# Exploring a nanobody interface with a 3'-5' exonuclease

The target was a 3'-5' exonuclease from Acetobacteraceae.

Target sequence: MSAKEAVLFFDTETTGFVRKDLPIGDPAQPHCVQIAALLCSKEGEVQSALNVLIRADGWRIPYQAAQVHGITEEQTHRYGVREEVAAEIFYNLASNAFAIVGHNIAFDISAIETLFHRVKKNAWSLPEQRFCTMNLSKKILNLPPTQRMLNAGIDEPKAPSLAEAYRFFFKEEIDGAHDAMADTKACHRIFYELRRLRQKEKGDQA

Starting nanobody, numbered sequentially along its chain: DVQLQASGGGSVQAGGSLRLSCVASQNISSKFVVGWYRQVPGSQRERVALIWRGRTFYAGSVEGRFTISRDNAKNSIYLQMNNLKPEDSAVYYCRAARKKNYWGQGTQVTVSS

Folding the sequences together gives this model.
């Protein structure tokens, strides 16, 4: 097969944070409640997309999580797909990509890995080439450390939220923030802006 | 250890101005992160203004009205407060940090209607 050229942008909404102190199969690990993904050509044009709610079969969506993303157990029961179906589609899209991109992507990778474990697909792996728009934009935004960071003696830029990065580059607010597809589109836009700036920087140095 | 001495507080009518000063006992070079914080009784101390790596940052409630500055030759940090409002009434604390946090003793600002 020829070399893969596609790039997958994705975002998840979950019931909580991945517990790194616990085994991947521990009942305390979060569930994905929404997966959004954009499979793009090397030029950044969207070719295929996924945007699904995941049915909460036998598990809860805590009130605090629902307050953030607005997804209730009732919505997932009425409009969601089974975990196995969401995992299969996502894996097939990711398998066509040479790289995956997200904002704070380590979180979303961990959430997807817990999903793969639950559907008994532990051998499924994601592309090794991974880009994090949070990390890539950190030095560019150069936001001041939080008070918590300063109290800990950390004099480094804070990691930007997706909203902070989006506002910085485009002077706009994200329409529908905390919806996985809206956030995926925002991340996609930021990624290509970061690439444009890097290409301009190389041209100015040549 | 760095000791910070804050001054310049007082009583002023709404719409008035005050200039706070904070003098350090030793050199607070540009490597120090400096700022002003304020606190009303029963509340947490909130960040009002910060200078970090030559850039200034302000709380939204004071942006456009307050200006933080520093004079490294005088080991001093300033907060120019214009168009003061009653809700700006608080004890104001200066802060300097590099590896440790150093706080001034505070200076009271009271803005009457």
């Amino acid at each position: 097969m020829s070399a893969k050229e596609a790039v997958l942008f994705f975002d998840t909404e979950t019931t909580g944070f991945v517990r790194k102190d616990l085994p991947i199969g521990d009942p305390a690990q979060p569930h994905c409640v929404q997966i959004a993904a954009l499979l793009c050509s090397k030029e950044g044009e969207v070719q295929s997309a996924l945007n699904v709610l995941i049915r909460a079969d036998g598990w809860r969506i805590p009130y605090q999580a629902a307050q953030v993303h607005g997804i209730t157990e009732e919505q997932t029961h009425r409009y969601g797909v089974r975990e196995e179906v969401a995992a299969e589609i996502f894996y097939n899209l990711a398998s066509n990509a040479f790289a995956i991109v997200g904002h704070n992507i380590a979180f979303d990778i961990s959430a997807i890995e817990t999903l793969f474990h639950r559907v008994k697909k532990n051998a499924w792996s994601l592309p090794e080439q991974r880009f994090c728009t949070m990390n890539l934009s950190k030095k560019i935004l150069n936001l001041p450390p939080t008070q918590r960071m300063l109290n800990a003696g950390i004099d480094e830029p804070k990691a930007p939220s997706l909203a902070e990065a989006y506002r910085f580059f485009f002077k706009e607010e994200i329409d529908g923030a905390h919806d996985a597809m809206a956030d995926t589109k925002a991340c996609h836009r930021i990624f290509y802006e970061l690439r444009r700036l890097r290409q301009k920087e190389k041209g100015d140095q040549a | 250890d760095v000791q910070l001495q804050a001054s310049g507080g007082g009583s002023v009518q709404a719409g008035g101005s005050l200039r706070l000063s904070c003098v350090a006992s030793q050199n607070i070079s540009s490597k120090f992160v400096v700022g002003w914080y304020r606190q009303v009784p029963g509340s947490q101390r909130e960040r009002v203004a910060l200078i970090w790596r030559g850039r200034t940052f302000y709380a939204g409630s004071v942006e456009g009205r307050f200006t933080i500055s520093r004079d490294n030759a005088k080991n001093s940090i300033y907060l120019q407060m214009n168009n003061l409002k009653p809700e700006d009434s608080a004890v104001y604390y200066c802060r300097a940090a590099r590896k440790k946090n150093y706080w001034g003793q505070g200076t009271q600002v009271t803005v009457s209607s």

Every structure and binding outcome here came from prediction, and none was measured.

## Trial 1: L50I

We began in the nanobody's CDR2, where L50 rested against target P144, and changed it to isoleucine. This was predicted to be deleterious, so the starting design remained the parent sequence. The model could not place the variant reliably. Isoleucine branches closer to the backbone than leucine, which may have fitted poorly in these surroundings.

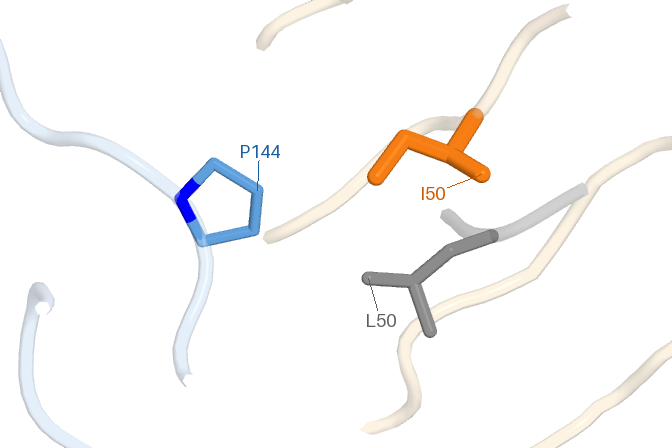
The nanobody's L50I change beside target P144, with the old side chain gray, the new one orange and target residues blue. These views use one predicted model apiece and draw its polar contacts as dashes; the discussion ignores those that don't recur across predictions.

## Trial 2: V33T

Over in CDR1, V33 touched target L150. Changing it to threonine was predicted to be beneficial, and the variant became the parent sequence.

T33 kept that contact, while nanobody N101 gained a hydrogen bond to the backbone of L150. Threonine has nearly valine's shape, with a hydroxyl replacing a methyl, so it plausibly preserved the packing while letting nearby residues adjust.

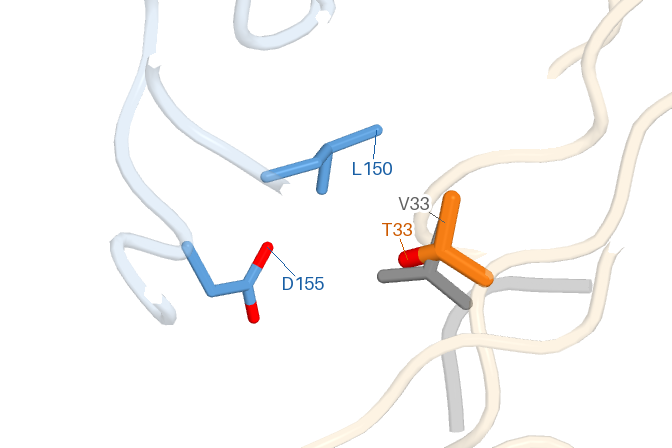
V33T with target L150 and D155.

## Trial 3: A97R

A97, in CDR3, had no consistent contact with the target. Arginine here was predicted to be strongly deleterious, and we kept alanine. No dependable binding arrangement emerged, perhaps because the long, charged side chain crowded the space near target L150.

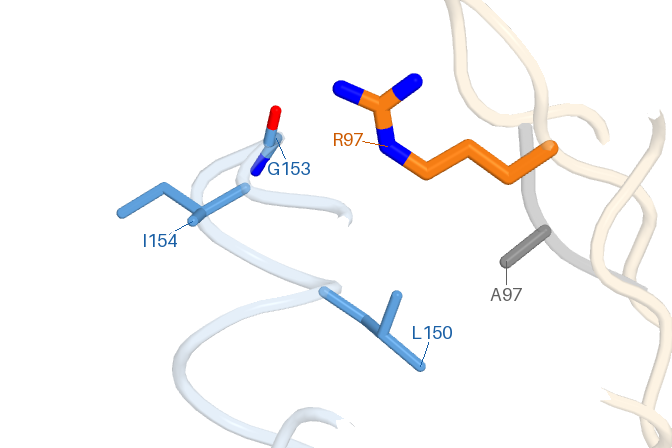
A97R with target L150, G153 and I154.

## Trial 4: L50A

Back at L50, the leucine against target P144 was shortened to alanine. The prediction was strongly deleterious, with the complex left uncertain, and leucine stayed. A lone methyl probably could not reach the proline ring, whose nonpolar surface suits a larger hydrocarbon partner.

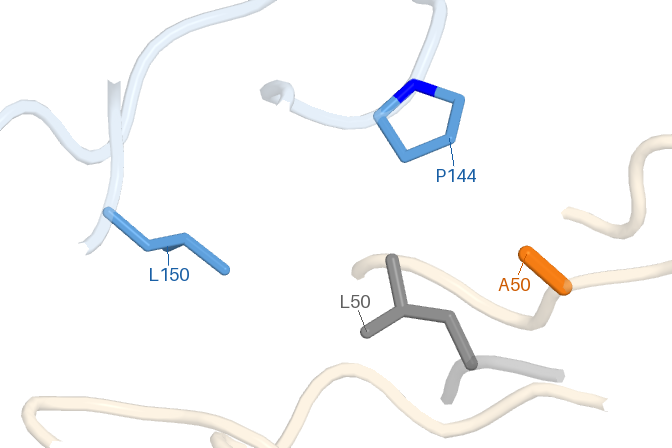
L50A with target P144 and L150.

## Trial 5: T33S

What about serine in place of T33, which leaned on target L150? This was predicted to be highly deleterious, and threonine was retained.

The variant had no trustworthy placement. Serine keeps the hydroxyl but lacks the methyl, so the branched shape shared by valine and threonine appeared to matter.

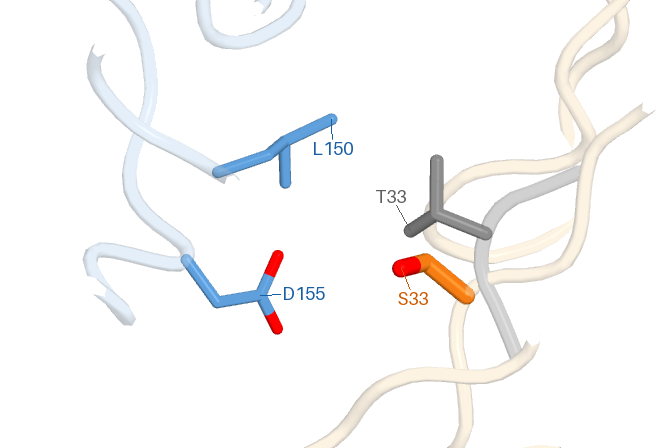
T33S with target L150 and D155.

## Trial 6: T33D, R53N and N101T

In the parent sequence, T33 touched target L150 and N101 hydrogen-bonded to its backbone. R53, in CDR2, formed a salt bridge and a backbone hydrogen bond with target D155. Together, T33D, R53N and N101T were predicted to be strongly deleterious, and none was kept.

The model found no convincing complex. Adding a negative charge near D155 while removing a positive one may have hurt, although we could not separate the changes.

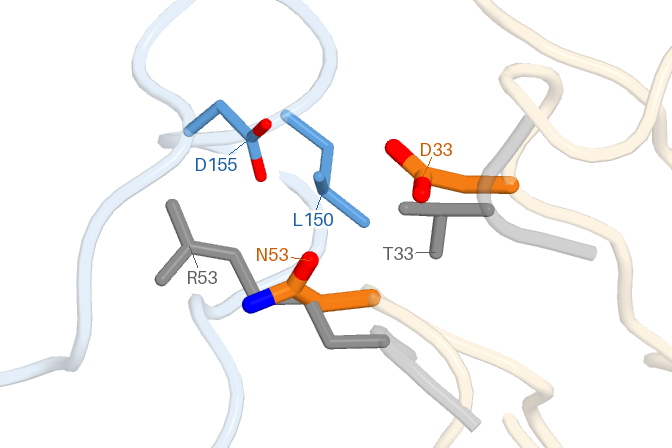
T33D and R53N with target L150 and D155.

## Trial 7: W52N

W52, in CDR2, lay against target N142, L143, P144, P145, E156 and P157, and hydrogen-bonded to D155. For asparagine, the prediction was severely deleterious, so tryptophan stayed.

The binding geometry became uncertain. A small amide can form hydrogen bonds, but it presumably could not replace a broad aromatic surface among those prolines.

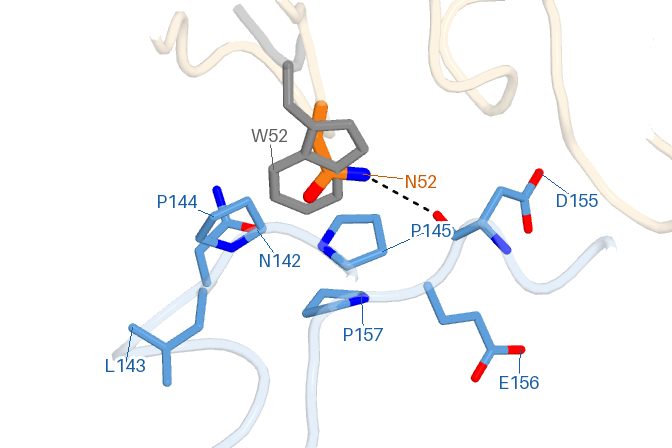
W52N with target N142 through P145 and D155 through P157.

## Trial 8: N101D

Next, CDR3's N101, hydrogen-bonded to the backbone of target L150, became aspartate. This was predicted to be strongly deleterious, and the parent sequence stood.

No reliable complex was obtained. Aspartate is about the same size but cannot normally donate a side-chain hydrogen bond, and its charge was probably costly beside the leucine.

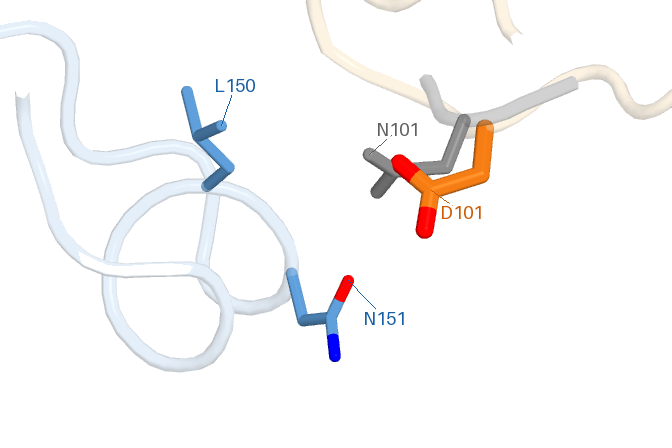
N101D with target L150 and N151.

## Trial 9: L50Y, R53L and F57T

These changes all fell in CDR2, where L50 and F57 touched target P144 and R53 paired with target D155. The combination of L50Y, R53L and F57T was predicted to be highly deleterious and was dropped.

The model could not settle on a placement. Tyrosine's bulk, the removal of arginine's charge and the loss of phenylalanine's ring could each have contributed.

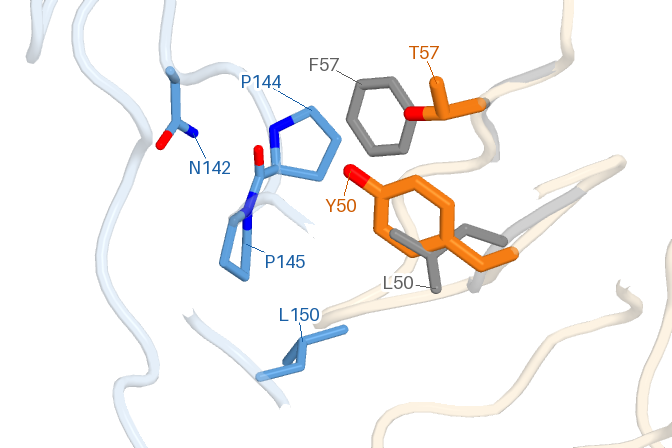
L50Y and F57T, laid onto the parent's pose, with target N142, P144, P145 and L150.

## Trial 10: R95Y

R95, at the base of CDR3, touched target L150 and hydrogen-bonded to target N151. Tyrosine was predicted to be beneficial, and we carried it forward.

Y95 still met L150 but hydrogen-bonded to target Q147 instead. Framework Y37 also bonded to Q147, while T33 lost its contact with L150. An uncharged ring with a hydroxyl may have suited this helix, which offers both a leucine and polar amides.

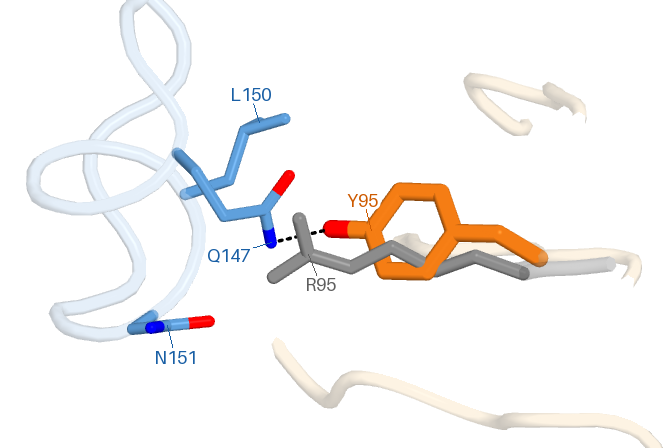
R95Y with target Q147, L150 and N151.

## Trial 11: L50I, Y95T and N101L

At this point L50 touched target P144, Y95 engaged target Q147 and L150, and N101 bonded to the L150 backbone. Making L50I, Y95T and N101L together was predicted to be beneficial, giving a new parent sequence.

I50 kept the P144 contact, T95 had no persistent partner, and L101 nestled against L150 and N151. Nanobody T33 and A97 now touched L150, and framework W103 met Q147, although Y37 lost its hydrogen bond there.

Nonpolar packing around L150 may have outweighed the lost hydrogen bonds, but no single change could take the credit. L50I had been predicted to be deleterious alone, so either its effect depended on context or the other changes compensated.

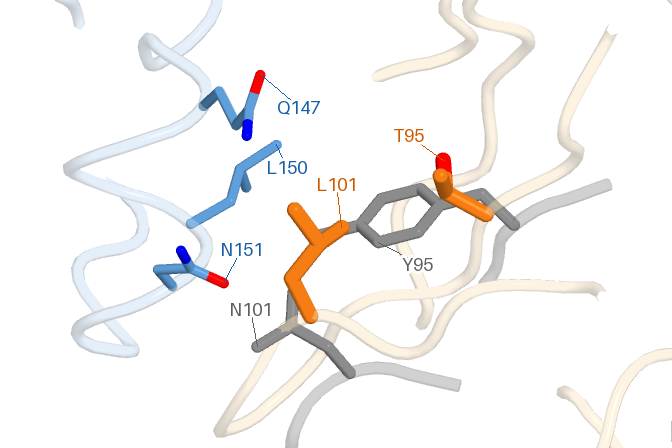
N101L and Y95T with target Q147, L150 and N151.

## Trial 12: L101R

We then exchanged L101, which lay against target L150 and N151, for arginine. The predicted effect was strongly deleterious, and leucine remained.

The variant could not be positioned with confidence. Aspartate had also fared poorly here, suggesting that this site disfavored either charge while accepting uncharged asparagine or leucine.

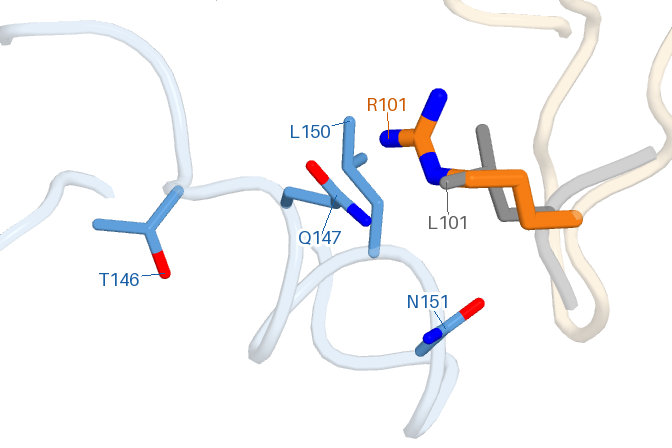
L101R, laid onto the parent's pose, with target T146, Q147, L150 and N151.

## Trial 13: A97V

A97 now touched target L150. Enlarging it to valine was predicted to be deleterious, so we stayed with alanine.

V97 still reached L150, but nanobody T33 lost that contact, and L101 came away from both L150 and N151. The extra bulk seemed to displace useful neighbors, consistent with the earlier arginine result at this position.

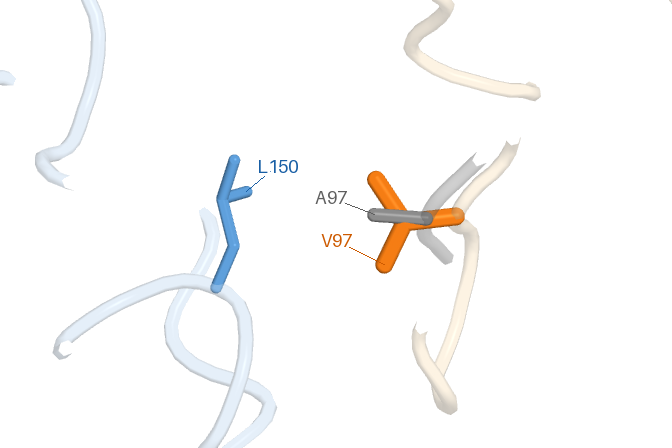
A97V with target L150.

## Trial 14: I50V, W52S and L101E

Here I50 touched target P144, W52 spanned the target's proline-rich loops, and L101 met target L150 and N151. Combining I50V, W52S and L101E was predicted to be severely deleterious, leaving the parent sequence in place.

No credible complex formed in the model. Losing the aromatic ring and putting a charge at 101 both echoed earlier single changes, while valine's own effect remained unknown.

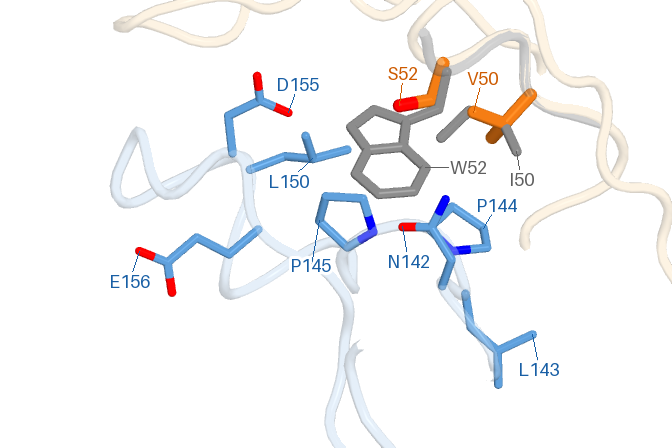
W52S and I50V, laid onto the parent's pose, with target N142 through P145, L150, D155 and E156.

## Trial 15: W52F, R53K and R55N

In CDR2, W52 covered the target loops and hydrogen-bonded to D155, which also paired with R53. R55 touched target N142 and bonded to its backbone. Replacing them with phenylalanine, lysine and asparagine, respectively, was predicted to be deleterious, and we kept the originals.

F52 covered much the same surface but had no hydrogen bond to D155. K53 only grazed N142 and D155, and N55 scarcely reached N142, although framework R47 gained contact with target P144. The lost polar interactions were the likely cost, but their individual shares were unclear.

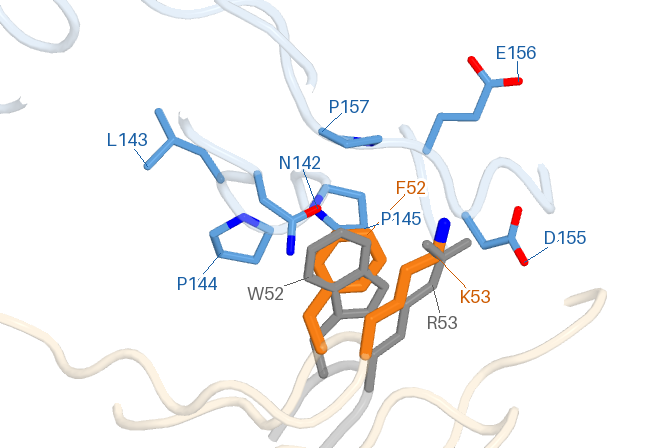
W52F and R53K with target N142 through P145 and D155 through P157.

## Trial 16: W52R, R53N and L101T

W52 lay across the target loops, R53 paired with target D155, and L101 rested on target L150 and N151. The set of W52R, R53N and L101T was predicted to be strongly deleterious and was not adopted.

The placement was unreliable. Arginine at 52 evidently did not make up for the combined loss of the ring, the original salt bridge and the leucine.

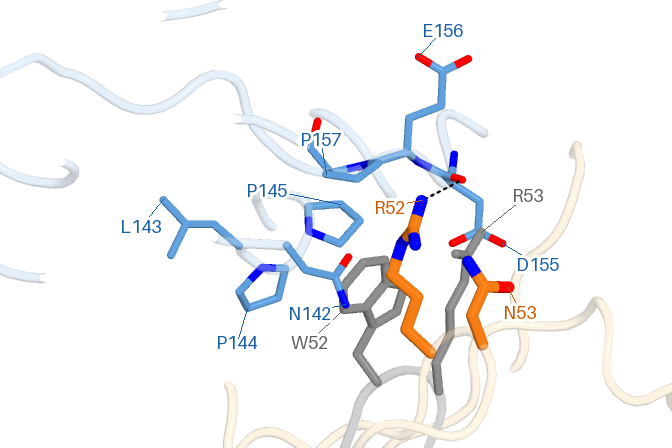
W52R and R53N with target N142 through P145 and D155 through P157.

## What the predictions favored

The best design came from trial 11 and carried V33T, L50I, R95T and N101L relative to the start. It had a confidently modelled interface and was predicted to bind far better than the starting nanobody.

Final sequence: DVQLQASGGGSVQAGGSLRLSCVASQNISSKFTVGWYRQVPGSQRERVAIIWRGRTFYAGSVEGRFTISRDNAKNSIYLQMNNLKPEDSAVYYCTAARKKLYWGQGTQVTVSS

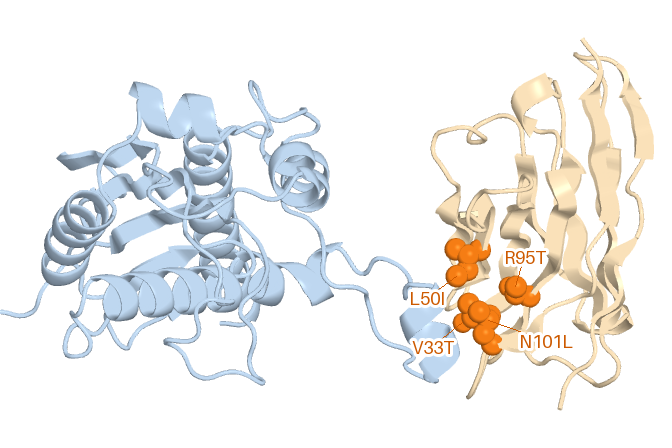
The whole final complex, with the target pale blue, the nanobody pale orange and the side chains that differ from the start as orange spheres.

Along the target's loops, the predictions favored tryptophan at nanobody position 52, covering the prolines and hydrogen-bonding to D155. Beside it, R53 paired with D155, while R55 and R47 bonded to the backbones of target N142 and P145. Target P144 was met by F57 and, depending on context, leucine or isoleucine at 50.

On the helix, the predictions favored close, uncharged packing around target L150: a small branched threonine at nanobody position 33, alanine at 97 and leucine at 101. Framework Y37 and W103 lay against target Q147, and position 95 needed no direct contact in this arrangement.

The changes to avoid, by these predictions, were trimming 33 to serine or 50 to alanine, enlarging 97, placing a charge at 101, and giving up the tryptophan at 52.